The target is a YbaK/aminoacyl-tRNA synthetase-associated domain-containing protein from Weissella.

Target sequence: MSLVAGTVVFTRGDQSFFLVTEQAPRARFYTVKMHKHKNETALGSLLTGFKSDLGLSIENLRLSELAVWHDASLQVGPISLFTFTPVNIEAIDFERLHAVGLAFMNARDVRELLKSVDMTAVAGFDEGKH

Starting antibody Fv, numbered sequentially along each chain: VH: QVELVQSGAEVKKPGESLKISCKGSGYTSRIAAFGWVRQAPGKGLEWMGIIYLVDGDIRYSPSFQGQVTISADKSISTAYLQWSSLKASDTAMYYCATKDQGWYVLEYWGQGTLVTVSS VL: DIALTQPASVSGSPGQSITISCTGTSSINIEDDSVSWYQQHPGKAPKLMIYDDDERPSGVSNRFSGSKSGNTASLTISGLQAEDEADYYCSSFDDSSKKAVFGGGTKLTVL

Computed backbone of the complex, before any changes:
Amino acid sequence: MSLVAGTVVFTRGDQSFFLVTEQAPRARFYTVKMHKHKNETALGSLLTGFKSDLGLSIENLRLSELAVWHDASLQVGPISLFTFTPVNIEAIDFERLHAVGLAFMNARDVRELLKSVDMTAVAGFDEGKH
Amino acid sequence: QVELVQSGAEVKKPGESLKISCKGSGYTSRIAAFGWVRQAPGKGLEWMGIIYLVDGDIRYSPSFQGQVTISADKSISTAYLQWSSLKASDTAMYYCATKDQGWYVLEYWGQGTLVTVSS
Amino acid sequence: DIALTQPASVSGSPGQSITISCTGTSSINIEDDSVSWYQQHPGKAPKLMIYDDDERPSGVSNRFSGSKSGNTASLTISGLQAEDEADYYCSSFDDSSKKAVFGGGTKLTVL
Repeated sequence: MSLVAGTVVFTRGDQSFFLVTEQAPRARFYTVKMHKHKNETALGSLLTGFKSDLGLSIENLRLSELAVWHDASLQVGPISLFTFTPVNIEAIDFERLHAVGLAFMNARDVRELLKSVDMTAVAGFDEGKH
Repeated sequence: QVELVQSGAEVKKPGESLKISCKGSGYTSRIAAFGWVRQAPGKGLEWMGIIYLVDGDIRYSPSFQGQVTISADKSISTAYLQWSSLKASDTAMYYCATKDQGWYVLEYWGQGTLVTVSS
Repeated sequence: DIALTQPASVSGSPGQSITISCTGTSSINIEDDSVSWYQQHPGKAPKLMIYDDDERPSGVSNRFSGSKSGNTASLTISGLQAEDEADYYCSSFDDSSKKAVFGGGTKLTVL
């Protein structure tokens, strides 16, 4: 089974906010099954889920980074994590996202989740983790 | 884990209206859509339609378009199937089932609601 | 609506393997769809046995396997047991049209 994950990040003041699912016991990234039969890329499968499941406006999202996420709760291998930034923060329908179980959470409130993300597959990103 | 509990069995006469329900519990925030499936006595499963919770988009099977109305109240994780005028041929078991976010399958099923329509 | 084509019945003896086919029609091509298989015992709701053509949910015996080639999907049950006697339905889900369809169902008898 091939999984791919995505998040949306924006900054307000000195705080960063990450789109996460509100799952017990802790928040996780939105994850979809990659469509192995439709010749879709990992990114394509994720964007389909963003649109059909979450109602996110794809034109309001810019791909920022590709990282690797190690989610121990799924007990699967590493998961590709695509990070997006919004073009217009005010166009985000926060109420709609909350209705389908997602929320933007302050980075400080999801520290354990963020520690499970490995940016070393992208040159230069690891040096800022401390 | 999602659990689906449907409303109880119904005995109706032709021409009467009916609305049956399917309530989800557990990890209901993962529900992307509710589907409805009919099974006439001694017959197979028939997909009737599906409602997506994020935007209320409804997709009907051509055989059921205009014959039933699918709706949902996502604040209580509940889907509905309703008829404005029942026919004897509507006698069947009706199942609800849910599609999880990011998955393309009807994974969790309700226990069924038996609807009997007879004169 | 048009149902996917399944044999009406199949039979096998305890310990044997059997295969149930599920074929798209002239108007329904399942090659690019996610195909699922459901088991239904009398008086009970359907139970998911296979999803996404060949994936098995947690708790489903590895005696159940799925495959798909072109417009035909298959459910194989190895080491048949009496409790496998049930009705089996395939279903395809087309996420681009956001619609699904079921097969006509197959009654499996274990002799």

All structures and effects on binding described here come from computation rather than measurement.

The first mutant carries light-chain D95R, in CDR-L3, and ranks lower than the starting design, which serves as the baseline. The mutation exchanges a short acidic side chain for a long basic one. Neither antibody can be placed reliably on the target, so the decline cannot be traced to a particular contact.

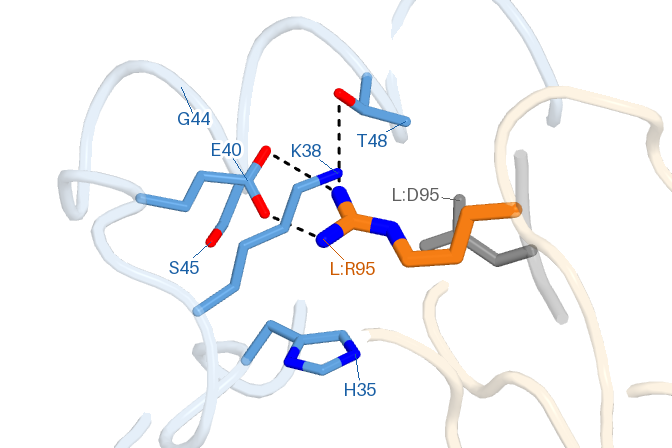
Light-chain D95R near target His35, Lys38 and Glu40, with the old side chain in gray, the new one in orange and target residues in blue. Only one of the repeated predictions is pictured each time, with dashes for its possible hydrogen bonds; the discussion ignores those that don't recur across predictions.

With heavy-chain Y52V, in CDR-H2, predicted affinity falls. Valine remains hydrophobic but has neither the aromatic ring nor the hydroxyl of tyrosine. The binding mode is uncertain before and after, which leaves open whether either feature matters.

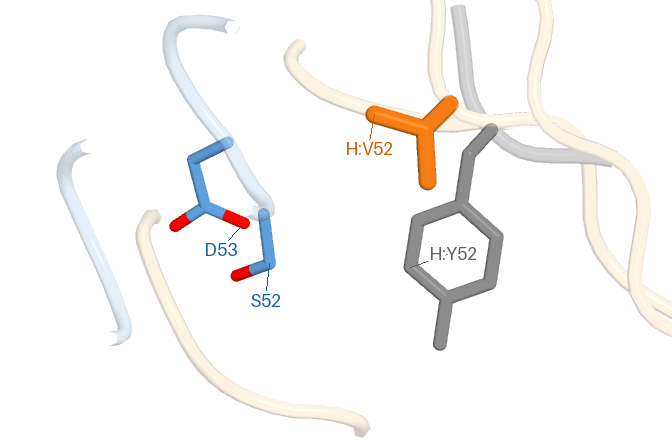
Heavy-chain Y52V, shown with target Ser52 and Asp53.

Heavy-chain R30Q, in CDR-H1, is predicted to diminish binding. Glutamine can still form hydrogen bonds, but it is shorter than arginine and carries no charge. There is no dependable model of the complex to show what this costs at the interface.

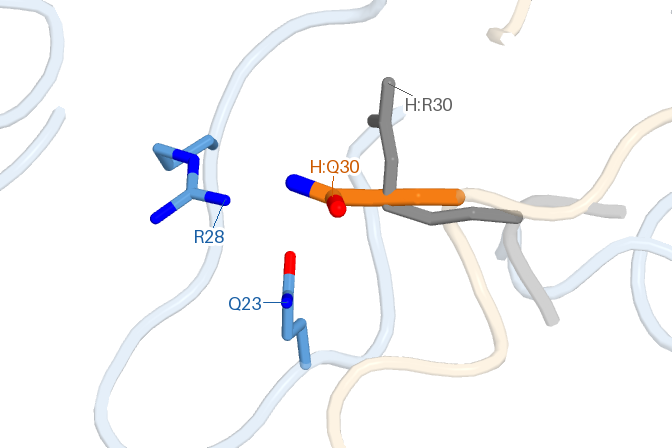
Heavy-chain R30Q, with target Gln23 and Arg28.

At the same position, heavy-chain R30S has a negative predicted effect, again without a well-defined complex. Since both glutamine and the much smaller serine fall short of arginine, its charge or its reach may be useful, although no contact confirms this.

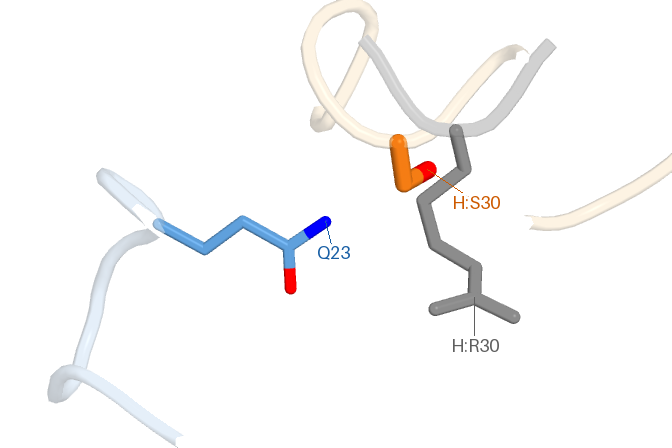
Heavy-chain R30S, with target Gln23.

Predicted affinity decreases when heavy-chain Y52D places a carboxylate in CDR-H2. The orientation of the antibody stays unresolved. Aspartate and valine differ greatly in polarity yet both rank below tyrosine, which suggests that the loss of tyrosine itself is the common cause.

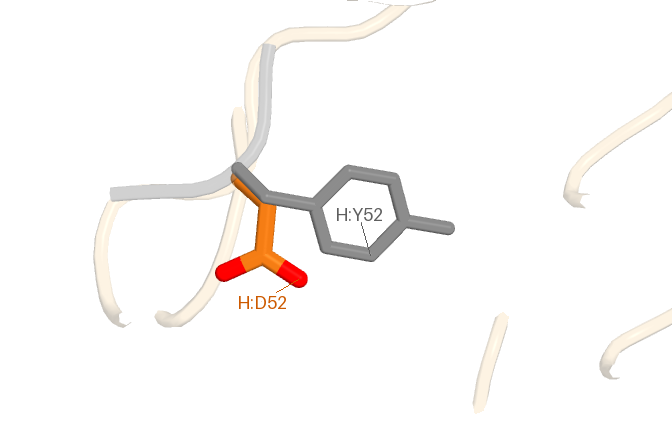
Heavy-chain Y52D, with the old binder laid onto the new pose and no target residue close enough to be drawn.

The heavy-chain V54L mutant, also altered in CDR-H2, ranks lower. Leucine preserves the aliphatic character of valine while adding a carbon and moving the branch point outward. The added bulk may be unwelcome, but with no trustworthy placement this is only an inference. The starting design remains the baseline.

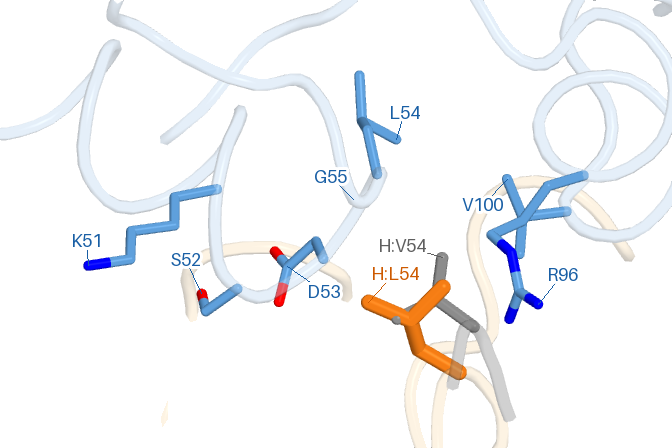
Heavy-chain V54L among target residues including Asp53, Leu54, Gly55, Arg96 and Val100.

Light-chain D52Y, in CDR-L2, is predicted to boost binding greatly. Whereas the aspartate version has no settled position on the target, the mutant forms a well-defined complex. Light-chain Tyr52 hydrogen-bonds to the backbone of target Lys33 and lies against target Lys33, Met34 and His35. An acidic residue might seem the natural partner for a lysine-bearing segment, but lysine also presents a long aliphatic stem. Tyrosine probably suits this surface because it combines a broad ring for packing with the ability to bond to exposed backbone. This mutant becomes the baseline.

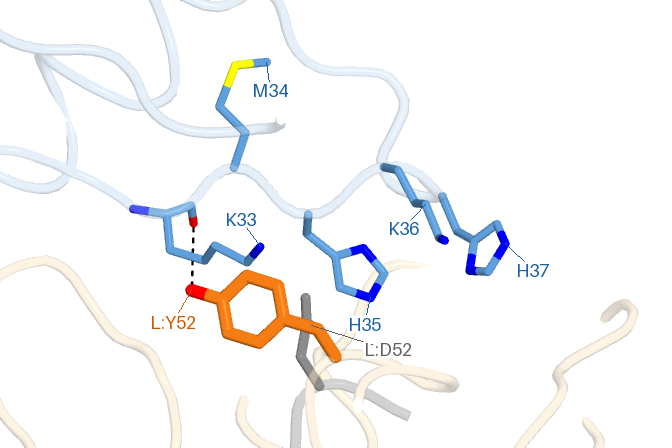
Light-chain D52Y beside the target segment from Lys33 to His37.

When light-chain D33L is added in CDR-L1, predicted affinity rises. Light-chain Asp33 uses its backbone to hydrogen-bond to target His35, whereas the leucine only grazes that residue. The gains appear elsewhere: light-chain Ser34 now bonds to target His35 through both backbone and side chain, and heavy-chain Tyr104 settles against target Val32. The benefit therefore seems indirect, perhaps arising from a small adjustment of the loop that lets the neighbouring serine engage the histidine. The mutation is carried forward with light-chain D52Y.

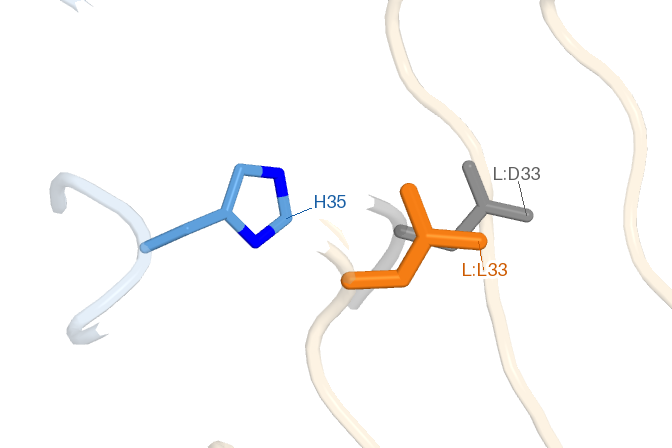
Light-chain D33L, with target His35.

Heavy-chain S29I, in CDR-H1, ranks far lower than this new baseline. The serine makes only glancing contact with target Val100 and Gly101, and with isoleucine the complex is no longer reliably modelled. A nearby valine might appear to invite a hydrophobic partner, but a bulky, β-branched side chain may crowd the site or alter the conformation of the loop. Serine is retained.

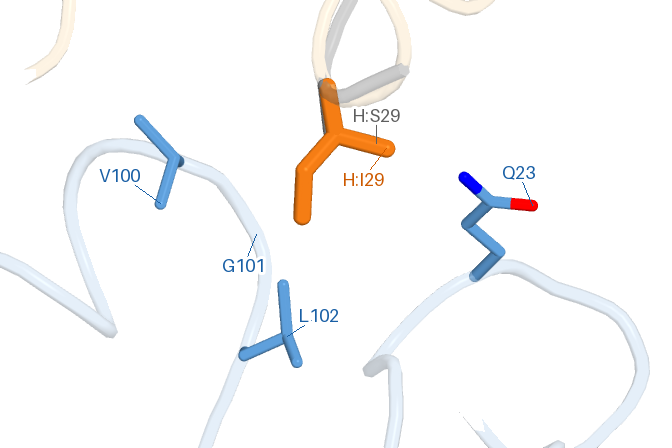
Heavy-chain S29I laid onto the earlier design's pose, with target Gln23, Val100, Gly101 and Leu102.

In CDR-H3, heavy-chain W103D causes predicted affinity to fall sharply. The tryptophan spreads across target Leu3, Thr31 and Lys33, all in strands. Aspartate keeps contact only with Lys33, with which it forms a salt bridge. Meanwhile light-chain Glu55 gives up its own salt bridge to that lysine and instead contacts target Met1, hydrogen-bonding to its backbone, and heavy-chain Tyr104 loses its contact with target Val32. The new ion pair thus merely replaces an existing one, and apparently cannot compensate for the lost aromatic cover over the strands.

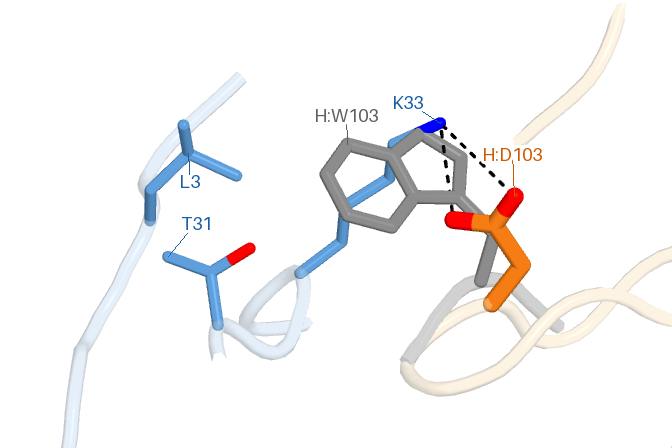
Heavy-chain W103D, with target Leu3, Thr31 and Lys33.

The predicted effect of light-chain L33Y is strongly negative. The leucine lightly brushes target His35, while the tyrosine mutant has no dependable binding mode. Leucine outranks both aspartate and tyrosine here despite contributing little direct contact, so a medium-sized aliphatic residue may best support the shape of CDR-L1. The contacts alone do not explain the size of the loss.

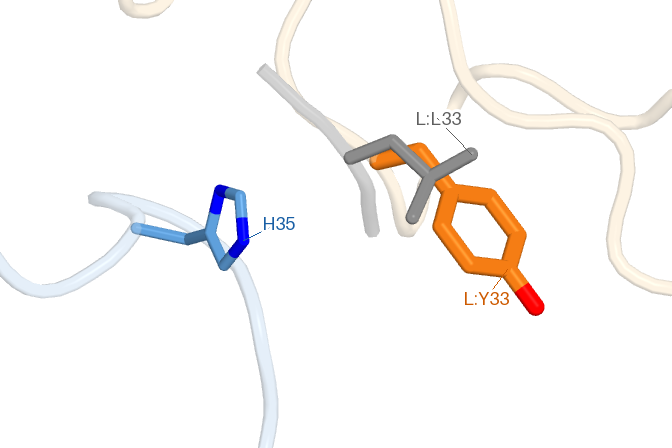
Light-chain L33Y superimposed on the earlier design's pose, with target His35.

With heavy-chain V54A, predicted affinity increases. The valine touches target Asp53, Leu54, Gly55, Arg96 and Val100, a largely helical patch. Alanine keeps the packing against target Leu54 and Val100, and its backbone gains a hydrogen bond to target Arg96. A smaller side chain plausibly allows the CDR-H2 main chain to approach the arginine, which agrees with the lower rank of the larger leucine in the starting background. Elsewhere, heavy-chain Gln101 comes to rest on target Tyr30, and light-chain Tyr52 loses contact with target Met34. The alanine joins the baseline.

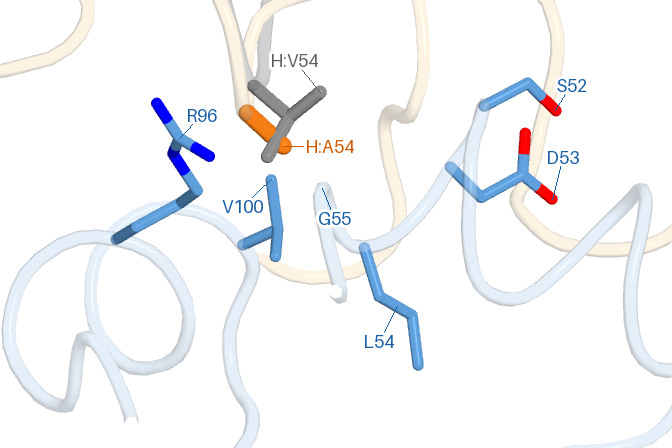
Heavy-chain V54A, with target Ser52 to Gly55, Arg96 and Val100.

Heavy-chain Y52F is predicted to diminish binding severely. The tyrosine sits against target Ser52, and removing only its hydroxyl leaves the placement of the antibody uncertain. No hydrogen bond from that hydroxyl to the target is evident, so the contacts do not account for the result. Together with the valine and aspartate mutants, it suggests that the position needs the whole tyrosine and that an aromatic ring is not enough.

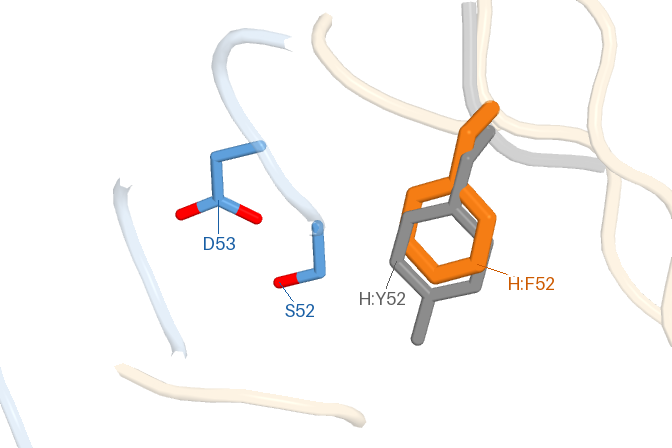
Heavy-chain Y52F laid onto the earlier design's pose, with target Ser52 and Asp53.

The mutant bearing light-chain S34R, in CDR-L1, ranks much lower than the baseline. Serine holds target His35 through backbone and side-chain hydrogen bonds, whereas arginine yields no credible arrangement of the complex. Its long side chain is unlikely to reproduce that close geometry, and its charge may be poorly tolerated beside a target segment rich in lysine.

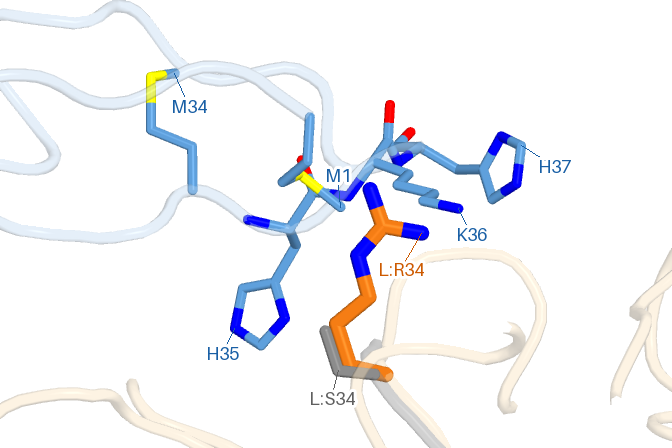
Light-chain S34R overlaid on the earlier design's pose, with target Met1 and Met34 to His37.

For light-chain S34F, predicted affinity decreases steeply. The complex remains defined, and phenylalanine rests against target His35, but the hydrogen bonds made by serine are gone. CDR-H3 also loses packing, as heavy-chain Gln101, Trp103 and Tyr104 part from target Tyr30, Leu3 and Val32, respectively. Bulk at this light-chain position may therefore shift the antibody enough to loosen the heavy chain. Both replacements point to a need for a small hydrogen-bonding residue, and serine stays.

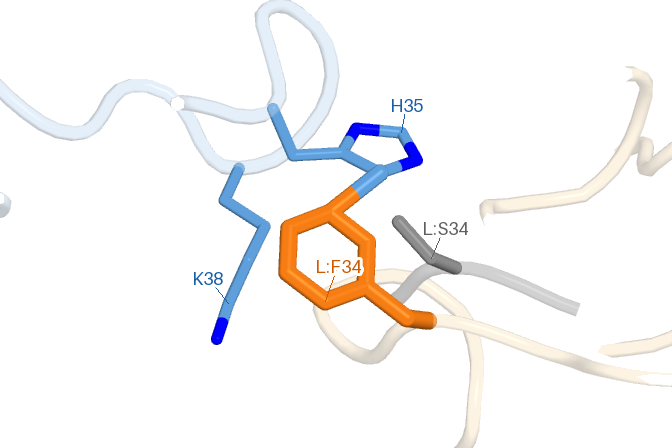
Light-chain S34F, with target His35 and Lys38.

Heavy-chain G102N, in CDR-H3, has a large negative predicted effect. The glycine backbone hydrogen-bonds to the backbone of target Lys33 and also to target Asp53, linking a strand to a helix. With asparagine, no reliable binding mode emerges. Such close main-chain contact probably leaves little room for a side chain, or requires backbone angles that glycine adopts most easily.

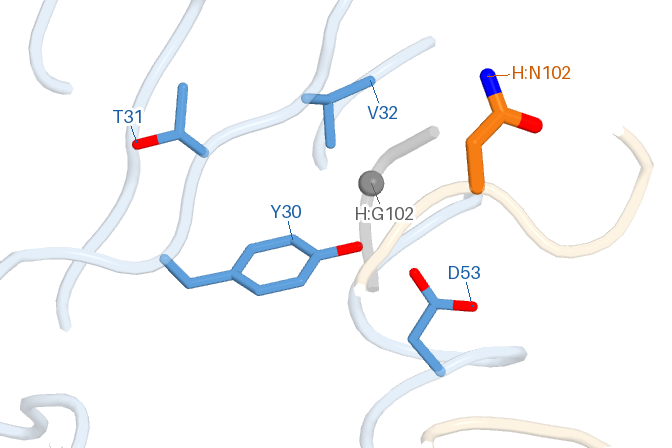
Heavy-chain G102N laid onto the earlier design's pose, with target Tyr30, Thr31, Val32 and Asp53.

The highest-ranked design of the series combines light-chain D52Y, light-chain D33L and heavy-chain V54A. It ranks far higher than the starting design, and its interface is predicted with confidence.

Final sequence: VH: QVELVQSGAEVKKPGESLKISCKGSGYTSRIAAFGWVRQAPGKGLEWMGIIYLADGDIRYSPSFQGQVTISADKSISTAYLQWSSLKASDTAMYYCATKDQGWYVLEYWGQGTLVTVSS VL: DIALTQPASVSGSPGQSITISCTGTSSINIEDLSVSWYQQHPGKAPKLMIYYDDERPSGVSNRFSGSKSGNTASLTISGLQAEDEADYYCSSFDDSSKKAVFGGGTKLTVL

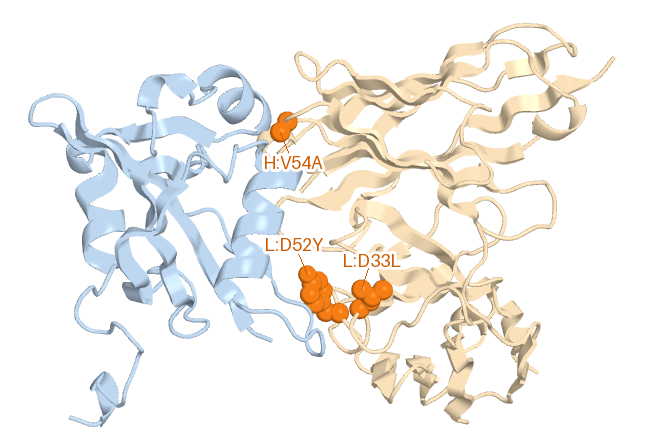
The whole final complex, with the target in pale blue, the binder in pale orange and the side chains that differ from the start as orange spheres.

Taken together, the predictions favor a binder that meets the target strand around Lys33 with aromatic packing and hydrogen bonds to its backbone. Heavy-chain Gly102 provides the close main-chain approach, heavy-chain Trp103 and Tyr104 cover the strand surface, and light-chain Tyr52 contributes both kinds of contact. At target His35, the preferred arrangement is a small polar serine at light-chain position 34, with an aliphatic leucine beside it at position 33. On the helical side, the predictions favor heavy-chain Tyr52 against target Ser52, and a residue as small as alanine at heavy-chain position 54, whose backbone can reach target Arg96.

Complementary charges accompany these contacts in the final model. Light-chain Glu55, Asp54 and Asp95 pair with target Lys33, Lys36 and Lys38, respectively, and heavy-chain Lys99 pairs with target Asp53. Of these binder residues only Asp95 is varied, and its salt bridge may explain why it outranks arginine despite the like charge of target Glu40 nearby. The predictions argue against adding bulk at heavy-chain positions 29, 54 and 102 or light-chain position 34, against tyrosine at light-chain position 33, and against trading heavy-chain Trp103 for an acidic residue. They also favor keeping heavy-chain Arg30 and the hydroxyl of heavy-chain Tyr52, although the modelled contacts explain neither preference.